# A two-helix minibinder against a TusA family sulfurtransferase

The site on this TusA family sulfurtransferase from Alphaproteobacteria poses a mixed chemical problem. A helix presents nonpolar side chains interspersed with charged ones, while the preceding loop exposes polar backbone groups. A binder has to cover the greasy surface without leaving those charges and backbone groups short of partners.

Target sequence: MHSTTPRQDSTVPDFHLDITDQVCPLTFVRTKLVIERMAPGQVVEVRLKGAEPLENVPRSVKEFGHSVLSLEAEGPSNGPNDIHILLIRKEKA

Starting binder, 90 residues: SSEEEEEEETARERKEKIERLEKQLDKLEEEVLKIMDEIERRKKEGGGEDGEDDEEIKELEKKLREKKQEMWKIADKIMKILKEAEKDSD

Backbone model:
């Protein structure tokens, strides 16, 4: 039986968004707007920081029906004020 | 004019409205960030005095909440417009 792992190449970002200098609600508004321009299956890489965006943006993305593929600190530390990289895949509307 | 032109104008008006609302959010965000910076500066420089610094910080925190509430109202308008566009695609 062949195990297929479709869309491994879909983890390469098609779009990039940097919201490290922004606060909620503009953080998730910008994220939602970029996703609206994407096609299903496409991936956006979002750079963000701060306790509020780190909690709210991934939650809002899941509530919109899209996938959070990963959320990892960019550097060696992972505190709320450190930059994180969030990968989001647009699911079918 | 025809119904097709009205539908096209409505879609264009929707896009332009979202862009204007986003610009309003940008301006409010600038104000919010300045207030947040001022609060942080006061907490660092005035930490030790309870009464005077606390009252000034409370006033700034009230302004911050009011600005954030305004931002959330605008964000809600944008989300409603986007939901209406999704309904039209059904």
């Amino acid at each position: 039986m062949h195990s297929t792992t479709p869309r491994q190449d879909s983890t390469v970002p098609d779009f990039h968004l940097d919201i490290t200098d922004q606060v909620c609600p503009l953080t998730f508004v910008r994220t939602k707007l970029v996703i609206e321009r994407m096609a299903p299956g496409q991936v956006v890489e979002v750079r963000l920081k701060g306790a509020e965006p780190l909690e709210n943006v991934p939650r809002s993305v899941k509530e919109f029906g899209h996938s959070v593929l990963s959320l990892e600190a960019e550097g060696p530390s992972n505190g709320p004020n450190d930059i994180h990289i969030l990968l989001i895949r647009k699911e079918k509307a | 004019s025809s119904e097709e032109e009205e539908e096209e104008e409505t879609a264009r008006e929707r896009k332009e409205k979202i862009e204007r609302l986003e610009k309003q959010l940008d301006k409010l965000e600038e104000e919010v960030l300045k207030i947040m910076d001022e609060i942080e500066r006061r907490k660092k420089e005035g930490g030790g005095e309870d009464g005077e610094d606390d009252e000034e910080i409370k006033e700034l925190e009230k302004k911050l909440r009011e600005k954030k509430q305004e931002m959330w109202k605008i964000a809600d308008k944008i989300m409603k417009i986007l939901k209406e566009a999704e309904k039209d695609s059904d």

All structures and outcomes here are model predictions, and experiments might show something different. Each step is compared with the current lead, initially the starting binder.

## The target helix and its preceding loop

The first step, E22W in binder helix 1, makes the modelled interface deteriorate sharply. The original glutamate lies against target Leu33, whereas the tryptophan variant cannot be placed on the target with any confidence. A large ring may not fit here, but there is no reliable structure to confirm that.

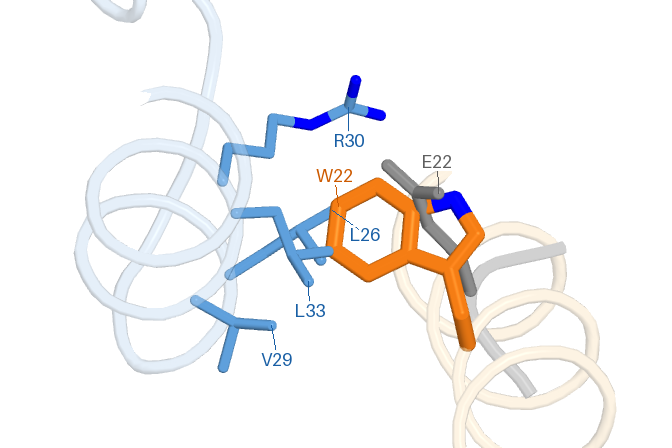
E22W near target Leu26, Val29, Arg30 and Leu33, with the old side chain gray, the new one orange and target residues blue. Here and below, any dashes link polar atoms that lie close in one sampled model; only those that persist from model to model count as bonds in the text.

With M71L in helix 2, the modelled interface deteriorates. Methionine rests on target Pro25, and leucine keeps that contact while adding target Leu26. The contacts alone do not explain the loss; perhaps a branched side chain adapts less well than flexible methionine.

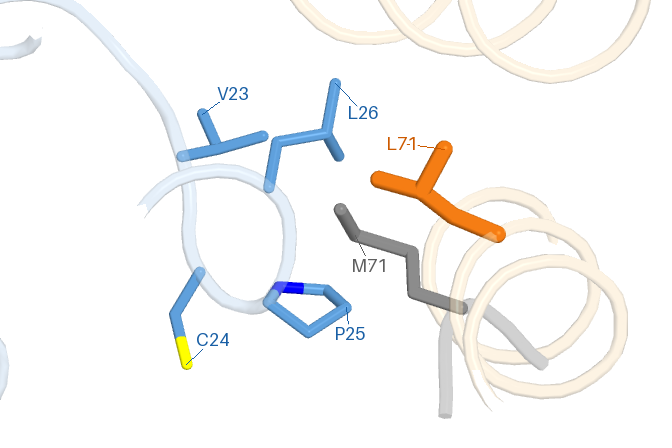
M71L with target Val23, Cys24, Pro25 and Leu26.

Pairing E29D in helix 1 with E61Q in helix 2 improves the modelled interface, and this variant becomes the current lead. The shorter aspartate keeps the hydrogen bond to the target's Val23 backbone and the packing on its Gln22 and Leu26, but stops packing against Val23. Binder Leu33 now covers that valine in place of binder Met36. Position 61 makes no lasting contact either way, so position 29 is the likelier cause, though this step cannot separate them.

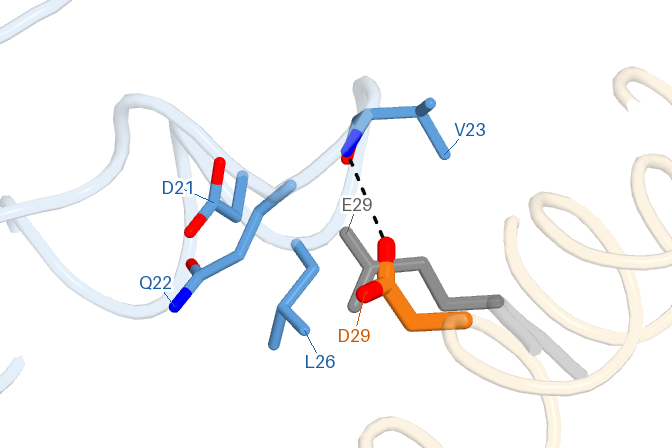
E29D with target Asp21, Gln22, Val23 and Leu26.

## The target's helical face

I18G, in helix 1, causes the modelled interface to deteriorate. The isoleucine covers target Leu33, and glycine has no side chain to do so. Lost nonpolar contact is a plausible cause, along with glycine's tendency to loosen helices.

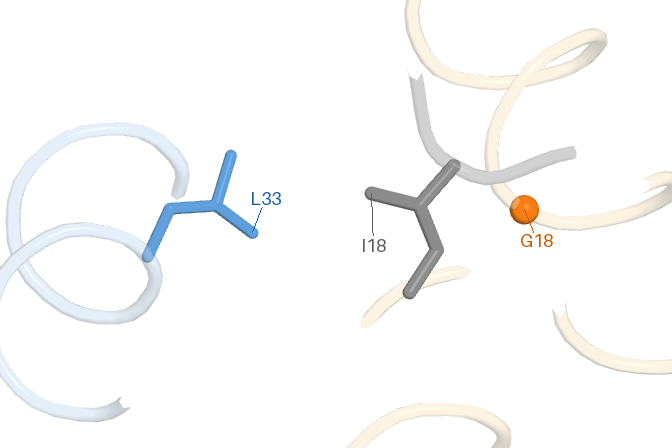
I18G with target Leu33.

The mutation M79W in helix 2 also leaves the modelled interface worse. Tryptophan meets the same target residues as methionine: Phe28, Val29 and Lys32. The extra bulk thus buys no new partner, and a rigid ring may follow this surface less closely.

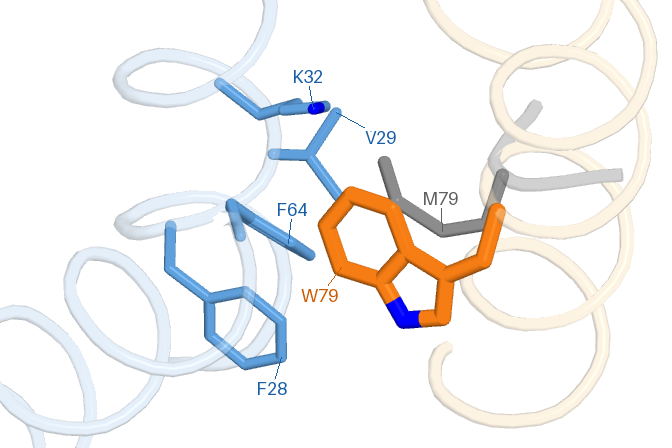
M79W with target Phe28, Val29, Lys32 and Phe64.

One turn back along helix 2, A75W brings a large deterioration. Alanine touches only target Pro25; tryptophan also reaches target Phe28 and Val29, but binder Met79 loses both. The ring appears to displace a useful neighbour, suggesting that this position needs to stay small.

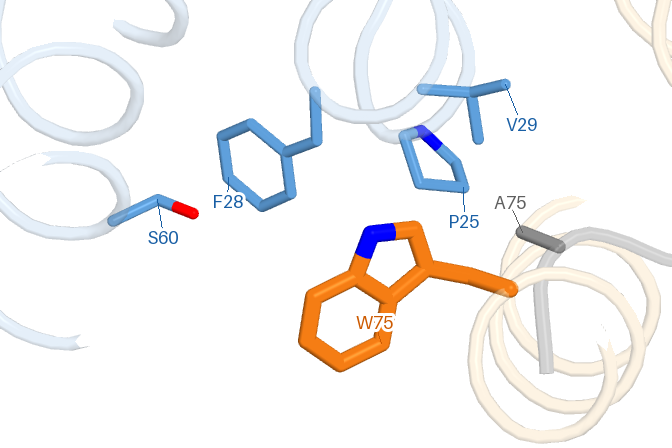
A75W with target Pro25, Phe28, Val29 and Ser60.

When E22Q is tried, the modelled interface deteriorates. In the current lead, binder Glu22 both lies on target Leu33 and forms a salt bridge with target Arg30. Glutamine, nearly the same shape but neutral, retains only the packing, which points to the value of the charge.

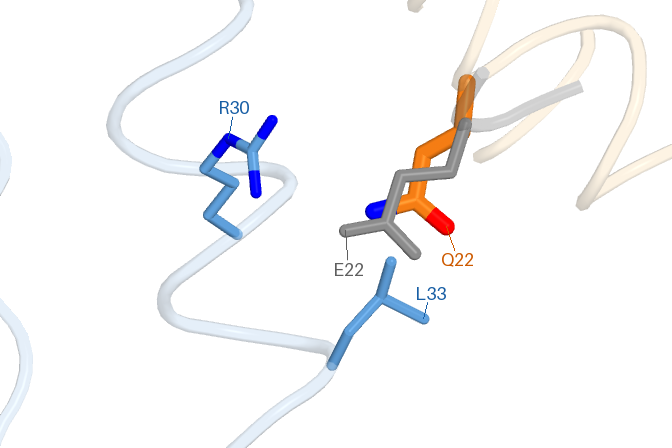
E22Q with target Arg30 and Leu33.

The next step combines D26Y in helix 1 with L82Y in helix 2, and the modelled interface deteriorates. Binder Tyr26 trades aspartate's salt bridge to target Arg30 for a hydrogen bond, and packs on that arginine and target Leu26. Binder Tyr82 keeps the leucine's partners, target Lys32, Leu33 and Glu36. Elsewhere, binder Glu22 loses its salt bridge, binder Ile18 leaves target Leu33, and binder Ile78 leaves target Val29. Depriving the arginine of its acidic partners looks costly, but neither mutation can be blamed alone.

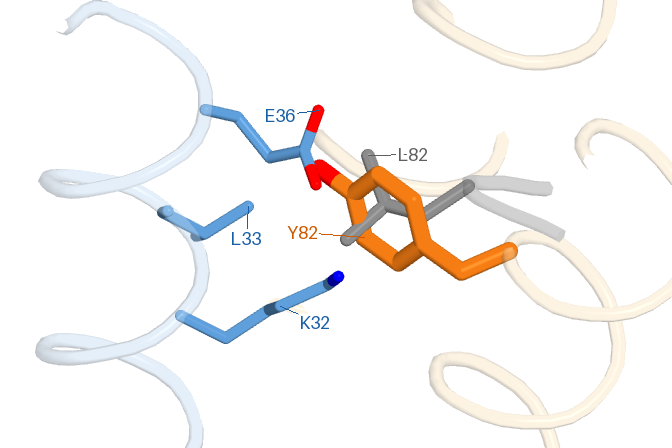
L82Y with target Lys32, Leu33 and Glu36.

## The target's Val23 and Pro25, and the chain ends

M71L returns, now on the lead carrying E29D and E61Q, and the modelled interface deteriorates severely. Leucine sits on target Leu26 instead of Pro25. Binder Ala75 also loses the proline, and binder Leu25 loses target Val29. New contacts, a hydrogen bond from binder Asp29 to target Gln22 and packing of binder Ile78 on target Leu33, apparently fail to compensate for uncovering the proline.

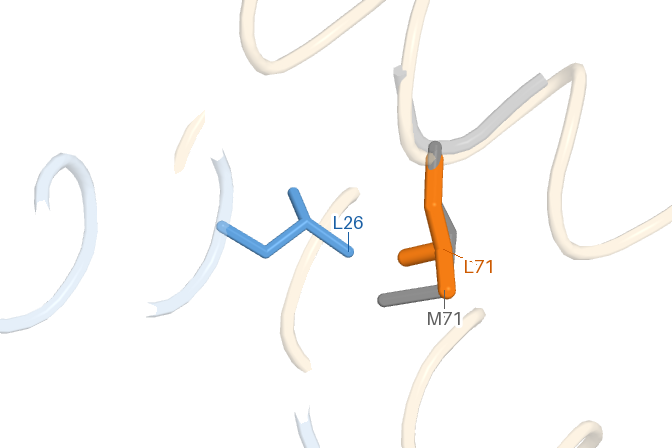
M71L with target Leu26, the old binder laid onto the new pose.

Introducing L33F in binder helix 1 makes the modelled interface deteriorate. Leucine touches target Val23, and phenylalanine extends to target Asp21 and Gln22 as well. Those added neighbours are polar and may be poor company for an aromatic ring.

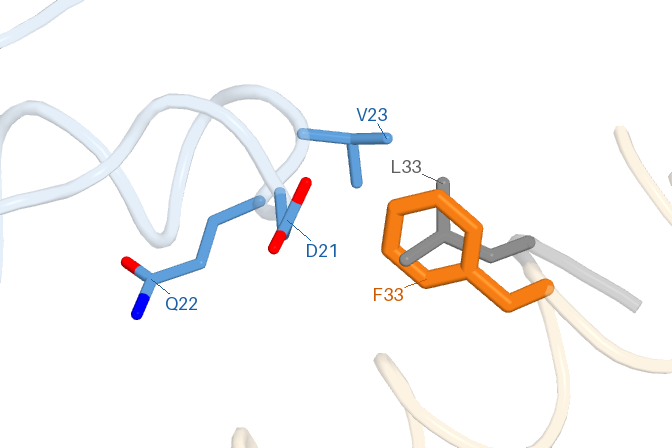
L33F with target Asp21, Gln22 and Val23.

A steep deterioration follows K68H and W72I, made together in helix 2. Beforehand, the lysine donates a hydrogen bond to the target's Cys24 backbone and the tryptophan covers target Pro25; afterwards, the model finds no trustworthy binding arrangement. Histidine has less reach and isoleucine lacks a flat ring, so either or both could be responsible.

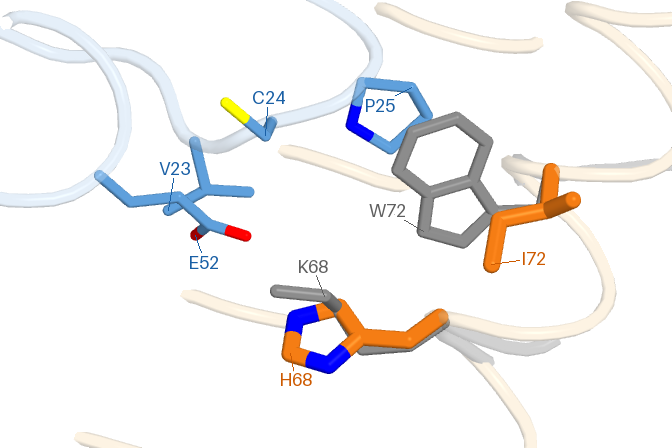
W72I and K68H with target Val23, Cys24, Pro25 and Glu52, the variant laid onto the earlier design's pose.

M36L, in helix 1, leaves the modelled interface essentially unchanged, and the current lead stays. Both side chains merely graze target Val23. Binder Leu33 loses its contact with that valine at no evident cost, suggesting some tolerance at this edge.

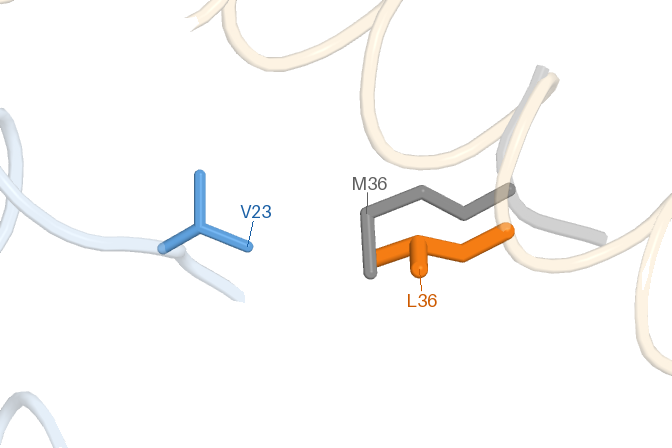
M36L with target Val23.

At the binder's C-terminus, D90A makes no appreciable difference and is not kept. The aspartate only brushes the target's terminal Ala93, and alanine has no persistent partner, as expected of a loose tail.

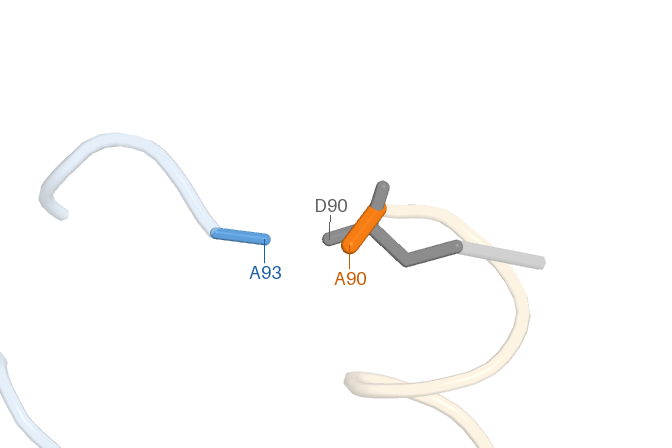
D90A with target Ala93.

With M71D, the modelled interface deteriorates greatly. Aspartate still contacts target Pro25, but it offers a charged group to a nonpolar ring, probably shedding water with nothing in return. Together with both leucine results, this suggests that the position needs a side chain that is long and flexible as well as nonpolar.

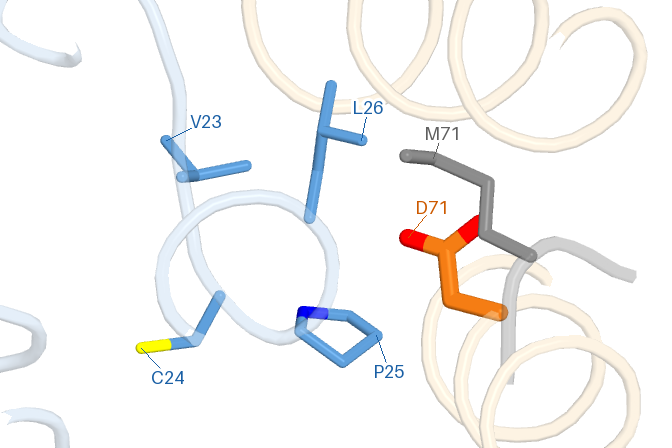
M71D with target Val23, Cys24, Pro25 and Leu26.

## The target's loop backbone and neighbouring helix

The modelled interface improves with D29N, which joins the current lead. Asparagine preserves the packing on target Gln22 and Leu26 and the hydrogen bond to the Val23 backbone, and adds one to the backbone of target Asp21. Unlike a carboxylate, an amide can donate as well as accept, which plausibly suits this loop; removing a negative charge near Asp21 may also help.

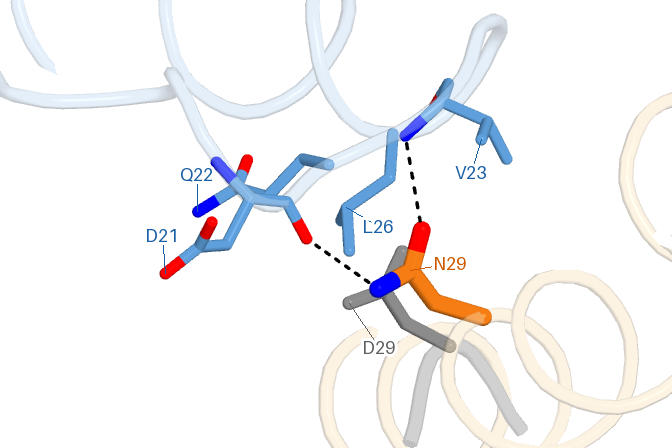
D29N with target Asp21, Gln22, Val23 and Leu26.

W72Y improves the modelled interface and is carried forward. In the current lead tryptophan rests on target Pro25, while tyrosine engages both Pro25 and Phe28. Binder Lys68 also regains its hydrogen bond to the target's Cys24 backbone, a bond that comes and goes among the models. The smaller ring seems to seat better while still offering the proline an aromatic face.

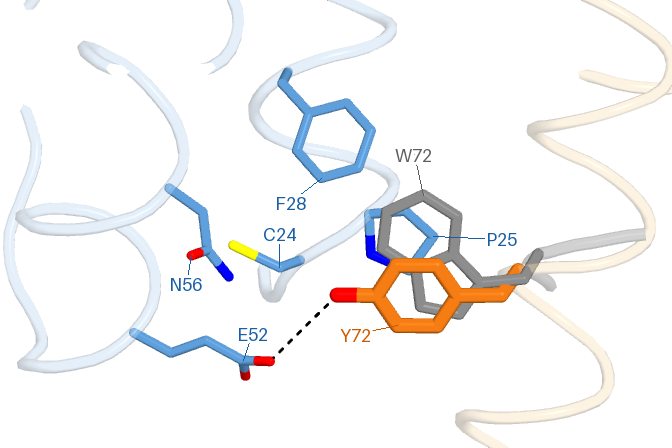
W72Y with target Cys24, Pro25, Phe28, Glu52 and Asn56.

Combining D26E in helix 1 with I78V in helix 2 leaves the modelled interface about level, so neither is adopted. Glutamate maintains the salt bridge to target Arg30 and adds packing against it. Valine only skims target Val29 and Leu33, where isoleucine sat against Val29. Both mutations may be neutral, or their effects may cancel.

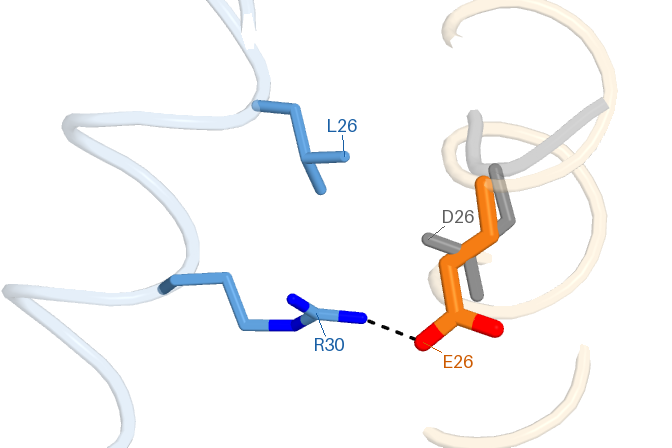
D26E with target Leu26 and Arg30.

## What this target wants

The best design carries E29N, E61Q and W72Y relative to the start. Its modelled interface is greatly improved and is predicted with confidence.

Final binder: SSEEEEEEETARERKEKIERLEKQLDKLNEEVLKIMDEIERRKKEGGGEDGEDDEEIKELQKKLREKKQEMYKIADKIMKILKEAEKDSD

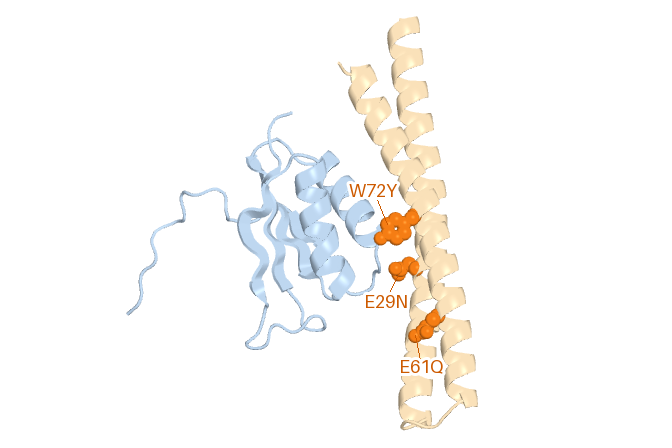
The final complex, with the target pale blue, the binder pale orange and side chains that differ from the start as orange spheres.

The predictions favor a close nonpolar fit around target Pro25, supplied by flexible methionine at binder position 71, tyrosine at 72 and small alanine at 75. Further along, binder Ile18, Leu25, Ile78, Met79 and Leu82 cover the face formed by target Leu26, Val29, Lys32 and Leu33.

For the polar groups, they favor acids at binder positions 22 and 26 opposite target Arg30, and a short amide at 29 facing the backbone of target Asp21 and Val23. In the final model, binder Lys68 reaches the target's Cys24 backbone and Glu52, and binder Glu86 pairs with target Lys32, though it also lies near the like-charged target Glu36. Neither of these binder residues is tested alone.

The models argue against tryptophan at binder positions 22, 75 and 79, phenylalanine at 33, leucine or aspartate at 71, glycine at 18, and removing the charge at 22. On this surface, matching size and chemistry is predicted to count for more than touching additional residues.